Side-chain replacements in a minibinder against a bacterial FecR domain protein

The target was a bacterial FecR C-terminal domain-containing protein, possibly just one domain of it: MEYISWKDGYMQLNKATLTDVLKKIGRYYNIEFNYDAALNLQDQTCSGKLFLSDNLNDVLESFSKMTFLEYITMNDGVIYIDRPGKL

The starting binder was a helical minibinder of 93 residues: SESREGRALRSQRAAKRTMWELARMAIRMRRKIEQGITDEEMEEAFGRMRALIEEAEAAGLLSEEDLRRVREMRRELVRHLRREAREWRRANQ

Here is the predicted structure of the unmutated complex.
Amino acid sequence: MEYISWKDGYMQLNKATLTDVLKKIGRYYNIEFNYDAALNLQDQTCSGKLFLSDNLNDVLESFSKMTFLEYITMNDGVIYIDRPGKL
Amino acid sequence: SESREGRALRSQRAAKRTMWELARMAIRMRRKIEQGITDEEMEEAFGRMRALIEEAEAAGLLSEEDLRRVREMRRELVRHLRREAREWRRANQ
């Protein structure tokens, strides 16, 4: 079953789409994500526990490790997402 | 004739694409910083970011407001990347 639920300071993710997870993170921290639709994040999922703290960077690092997405935070409250290509 | 709403939407789309491209460049620079980027390489990359904005401006799709937002984003990214490069050098002396 695909869902996201809140429990005891974390989000429980069960094949949750990456766009849904980003929406929930964005609402919780009042931030906006910007990324290319060509990444097809709506077709990708992740599972696990994502612990939410008062340090947004810790949350983003955990999500990045879970999904292999990269990000940059900007002072205007927007976070830019990309998937690394070849080096 | 295109409506005011249509012009604003077109500008917003162009600005979002430009900002994403700048962020993409910055993400890739961060990886090079972690590998020991030279000052020359870093300044060249900052120049490429500026050139990207100049190309978007020349295309005529960005409103003045959206162009200001895009330019401010580049300035912020440059500050961030310079700070990260200084921190990396300190940690690896």

The target site included strand residues N34, E70 to M74, Y80 and D82, loop residues Y35, D36, N75 and R83 to L87, and helical L39. All structures were computed, and every verdict on binding came from a prediction about the interface, not a measurement. Each step was compared with the working design, the best so far. At the outset this was the starting binder, which could not be placed reliably on the target.

The first step replaced R with W at binder position 24 in helix 1, and E with Q at position 76 in helix 3. Neither had known contacts. The variant ranked lower and was dropped. It too lacked a reliable placement, so the structure offered no explanation.

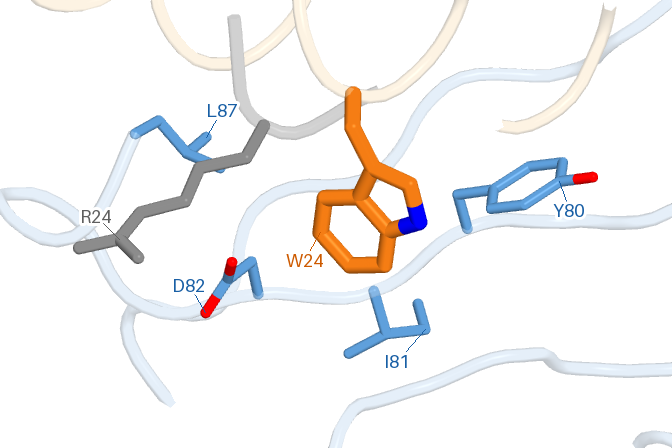
R to W at position 24 near target Y80, I81, D82 and L87, with the old side chain gray, the new one orange and the target blue. Dashes in these pictures mark polar contacts in a single prediction; the text follows the consensus of the predictions, so the two can differ.

Next came H to R at position 80 in helix 3, again without known contacts. Predicted affinity increased, and the replacement was kept. The binder now had a defined pose, with R80 hydrogen-bonding to the target's T73 backbone and resting against M74. Arginine's long reach probably helped it find that backbone.

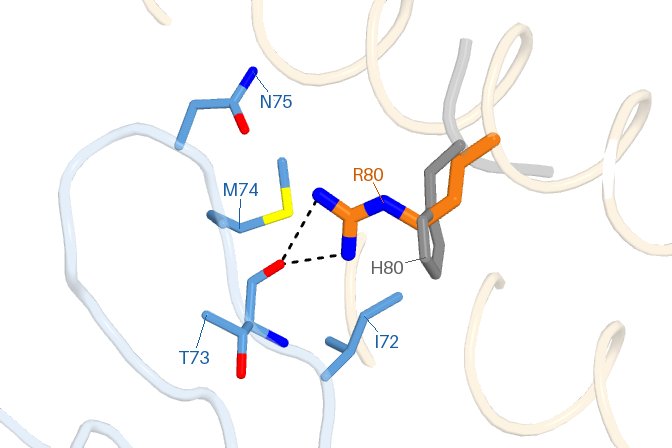
H to R at position 80, beside target I72, T73, M74 and N75.

Step three changed helix 1: K to I at position 16, A to L at 26 and R to F at 28. K16 had grazed target N34 and A26 target I72, while R28 formed a salt bridge with target D82 and lay against P84. Predicted binding was greatly reduced, and the pose became uncertain. Losing the salt bridge was one plausible cause among the three changes.

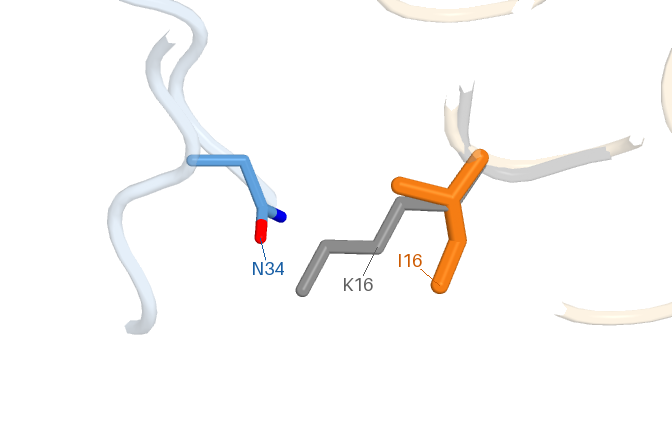
K to I at position 16 near target N34, overlaid on the earlier pose.

Step four was I to E at position 27 in helix 1, where isoleucine sat against target E70, Y71 and I72. The variant ranked far lower and had no dependable placement. Glutamate probably suited this spot poorly, removing a nonpolar contact and bringing negative charge near target E70.

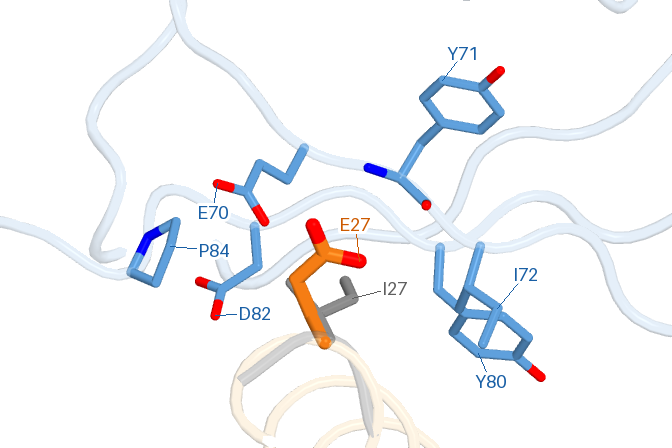
I to E at position 27 near target E70, Y71 and I72, overlaid on the earlier pose.

Step five introduced aromatics: K to Y at position 16, L to F at 77 and R to Y at 80. K16 had brushed target N34, L77 in helix 3 had touched target I72 and M74, and R80 had bonded to the target's T73 backbone. The set was predicted to weaken binding severely, leaving the pose unresolved. Crowding or loss of the arginine's bond could have been responsible.

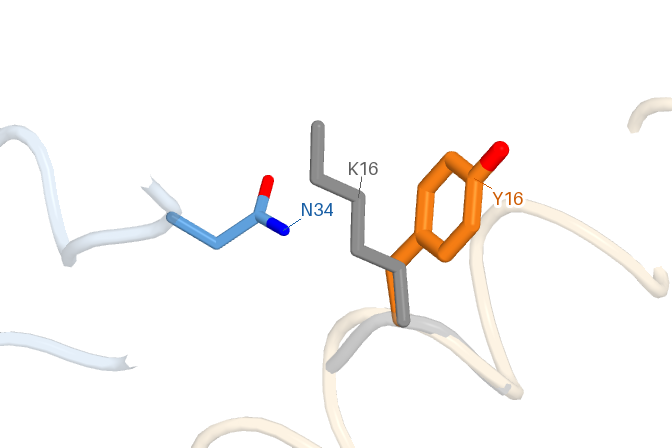
K to Y at position 16 near target N34, overlaid on the earlier pose.

In step six, A became Q at position 23 in helix 1, where the methyl group met target Y80. Predicted affinity decreased sharply, and the binder could no longer be placed. The helix probably lay too close to the target here to admit a longer side chain.

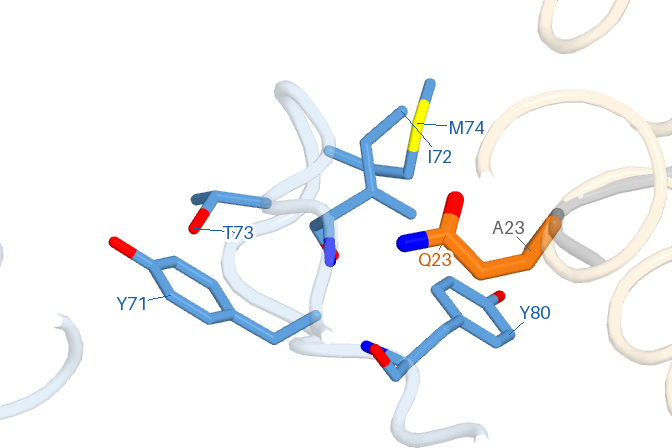
A to Q at position 23 near target I72, M74 and Y80, overlaid on the earlier pose.

Step seven paired R to F at position 30 in helix 1 with E to A at 55 in helix 2. R30 had bonded to the target's Y71 backbone and touched I72; E55 had no lasting target contact. The pair was predicted to boost binding and joined the working design. F30 lay against target I72, perhaps a favorable nonpolar match, while A55 stayed clear. Binder K16 gained a backbone hydrogen bond to target N34 and binder R80 reached I72, although R28 left target P84. Neither replacement could be credited alone.

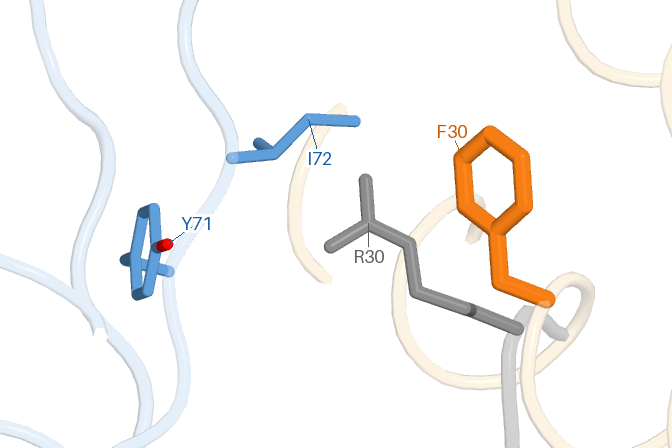
R to F at position 30, beside target Y71 and I72.

Step eight combined A to K at position 23 with M to G at 73 in helix 3. Both old residues touched target Y80, and M73 also met target M74. The design ranked much lower, without a trustworthy pose. Lysine may have been too long, while glycine removed packing and tends to destabilize helices.

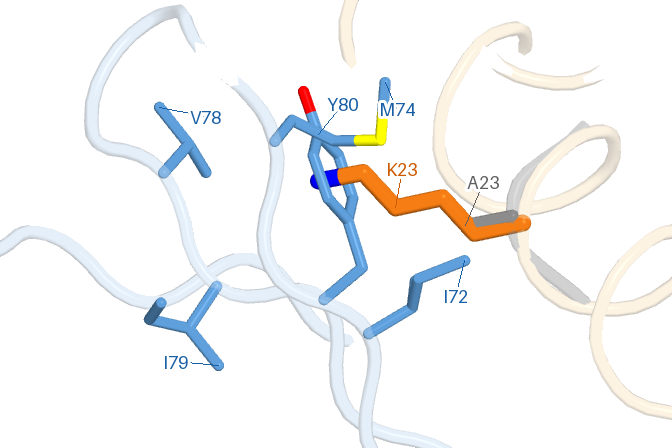
A to K at position 23 near target I72, M74 and Y80, overlaid on the earlier pose.

Step nine made R to L at position 17 in helix 1 and A to F at 23. R17 had formed a salt bridge with target D36, and A23 had faced target Y80. Predicted binding was strongly reduced, and placement became unreliable. The lost charge pair, the bulky ring or both could explain this.

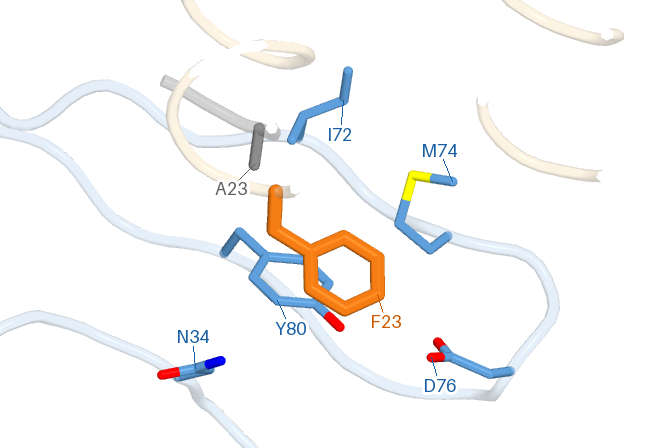
A to F at position 23 near target I72, M74 and Y80, overlaid on the earlier pose.

Step ten joined W to K at position 20 in helix 1 with A to F at 23, again opposite target Y80. W20 had covered target N34, Y35, D36 and Y80 and hydrogen-bonded to the I81 backbone. This was predicted to diminish binding greatly, and no clear pose emerged. Crowding at 23 was again a suspect, so lysine's own effect remained unknown.

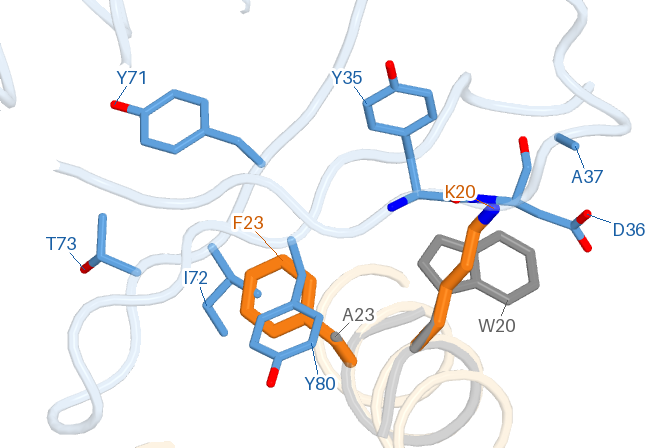
W to K at position 20 and A to F at 23 near target Y35, D36 and Y80, overlaid on the earlier pose.

Step eleven was M to K at position 19 in helix 1, another neighbor of target Y80. Predicted affinity decreased steeply, and the pose was no longer dependable. In this setting, a charge may have been hard to accommodate beside the ring.

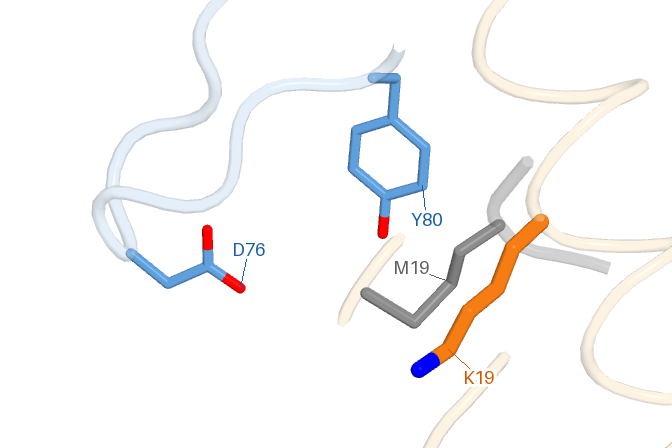
M to K at position 19, near target D76 and Y80.

Step twelve brought R to Y at position 17, the partner of target D36, and A to P at 23, against target Y80. The variant ranked far lower and could not be positioned reliably. Tyrosine cannot form the salt bridge, and proline probably distorted helix 1.

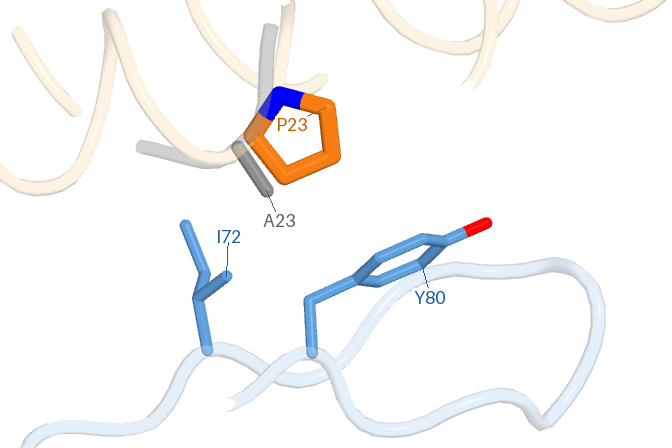
A to P at position 23, near target I72 and Y80.

Step thirteen tried F to Q at position 30, where the ring lay against target I72. Predicted binding was reduced, so phenylalanine stayed. Q30 only skimmed target Y71 and I72, and the hydrogen bonds from binder K16 to target N34 and binder W20 to target I81 disappeared. The helix may have settled differently.

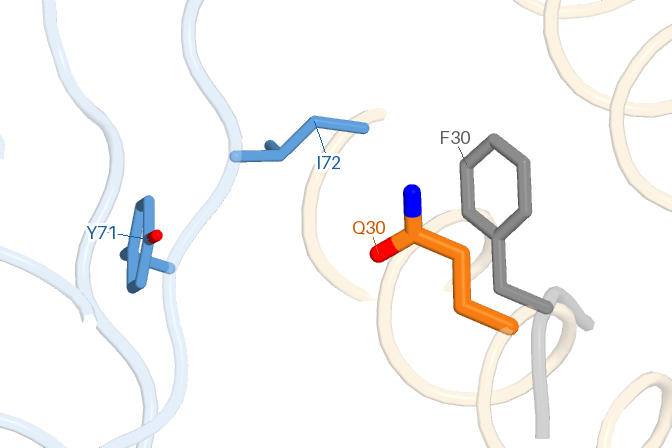
F to Q at position 30, beside target Y71 and I72.

Step fourteen combined M to K at position 19, W to V at 20 and L to E at 61. M19 touched target Y80, W20 spanned target N34 to D36 and Y80, and L61, in a loop, had no steady contact. The trio was predicted to strengthen binding, and all were carried forward. K19 still met target Y80, V20 kept the tryptophan's packing partners without its hydrogen bond, and E61 remained off the interface. Binder K16 lost its bond to target N34, and binder R80 its contact with I72. Lysine at 19 had fared badly alone, so perhaps the smaller valine gave it room, though the contacts did not establish this.

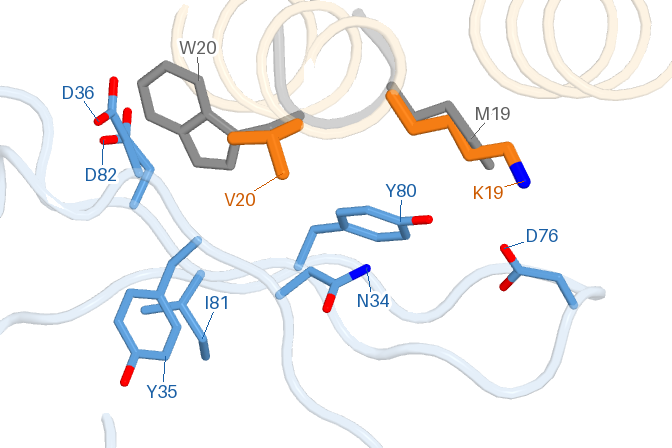
W to V at position 20 and M to K at 19, near target N34, Y35, D36 and Y80.

Step fifteen made F to Q at position 30 in the new working design, where F30 still touched target I72. Predicted affinity increased, and glutamine was retained. Q30 again only brushed target Y71 and I72, but binder E76 gained a hydrogen bond to the target's N75 backbone and binder R80 returned to I72. The same replacement had thus gone both ways, suggesting that its value depended on the surrounding residues.

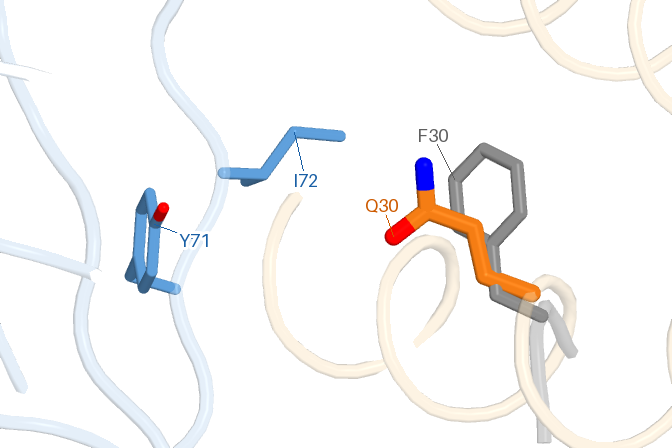
F to Q at position 30, with target Y71 and I72.

Step sixteen was E to Q at position 21 in helix 1, where glutamate sat near the likewise negative target D36. Predicted binding was improved, and the variant became the working design. Q21 made only slight contact with D36. Farther along, binder R28 met target G85 and bonded to the K86 backbone, while binder M29 reached target L87. Removing the repulsion probably let the helix settle closer.

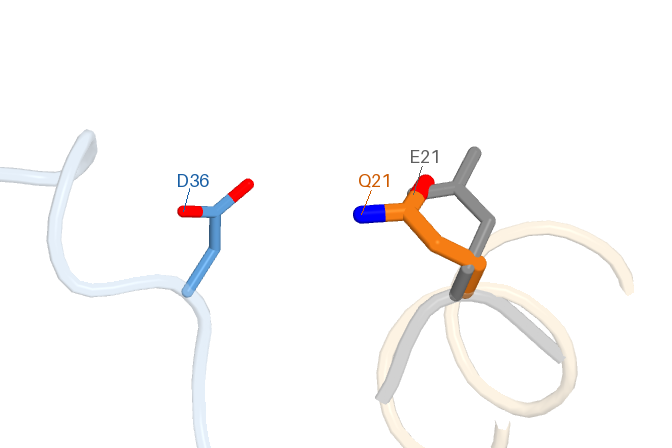
E to Q at position 21, beside target D36.

Step seventeen changed E to S at position 76 and R to Q at 80. E76 had touched target M74 and N75, bonding to N75's side chain and backbone, and R80 had bonded to the target's T73 backbone. The pair ranked far lower. S76 retained only hydrogen bonding to N75, and Q80 merely grazed target I72 and T73. The shorter side chains apparently could not reach the target backbone.

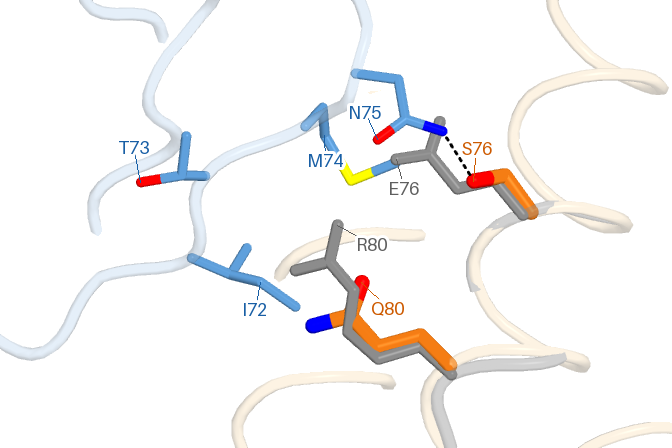
E to S at position 76 and R to Q at 80, beside target I72, T73, M74 and N75.

Step eighteen made K to R at position 32 in helix 1, M to I at 73 and L to Y at 77. K32 had touched target L87, M73 target M74 and Y80, and L77 target M74. These were predicted to weaken binding greatly, and the pose became uncertain. Branched isoleucine or bulky tyrosine may have fitted poorly around target M74, but neither was tested alone.

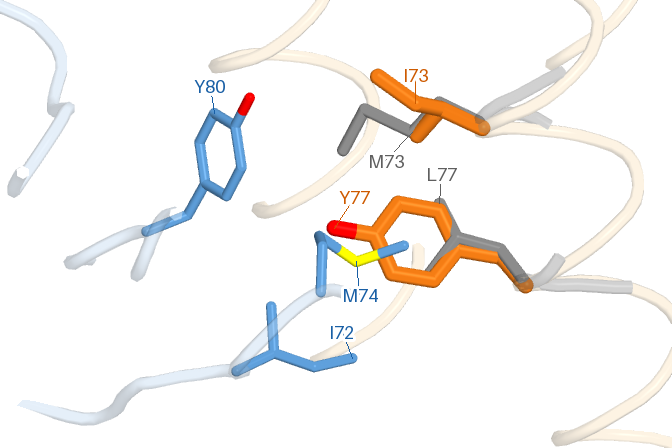
L to Y at position 77 and M to I at 73 near target I72, M74 and Y80, overlaid on the earlier pose.

The best design was therefore that of step sixteen, carrying K19, V20, Q21, Q30, A55, E61 and R80. It ranked far higher than the start and had a confidently predicted interface. Its sequence was: SESREGRALRSQRAAKRTKVQLARMAIRMQRKIEQGITDEEMEEAFGRMRALIEAAEAAGELSEEDLRRVREMRRELVRRLRREAREWRRANQ

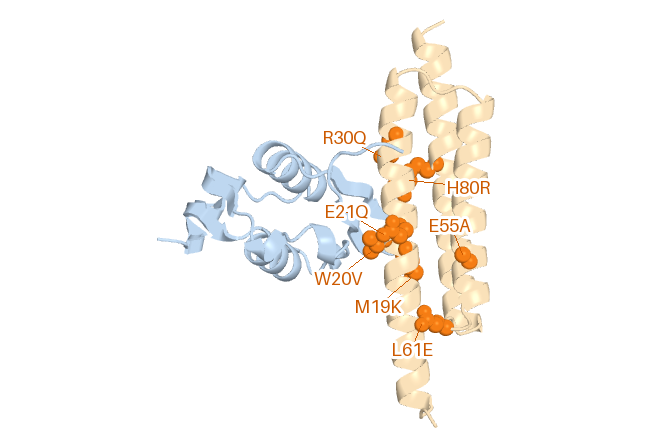
The final complex, with the target pale blue, the binder pale orange and side chains that differ from the start as orange spheres.

The predictions favored a nonpolar core on helices 1 and 3: small A23 against target Y80, I27 against target E70 to I72, V20 over target N34 to D36, and M73 and L77 around target M74. Around it, they favored long polar side chains. Binder R24 paired with target D36 and D82, R28 paired with D82 and reached the K86 backbone, and E76 and R80 bonded to the target backbone at N75 and T73. Binder M29 and K32 covered target L87.

The predictions argued against acidic residues at binder positions 21 and 27, anything larger than alanine at 23, and shortening 76 and 80 together. Aromatics at 77 also fared badly, though only in combinations. Lysine at 19 and glutamine at 30 were favored only once V20 and E61 were present, so such choices needed judging within the whole design.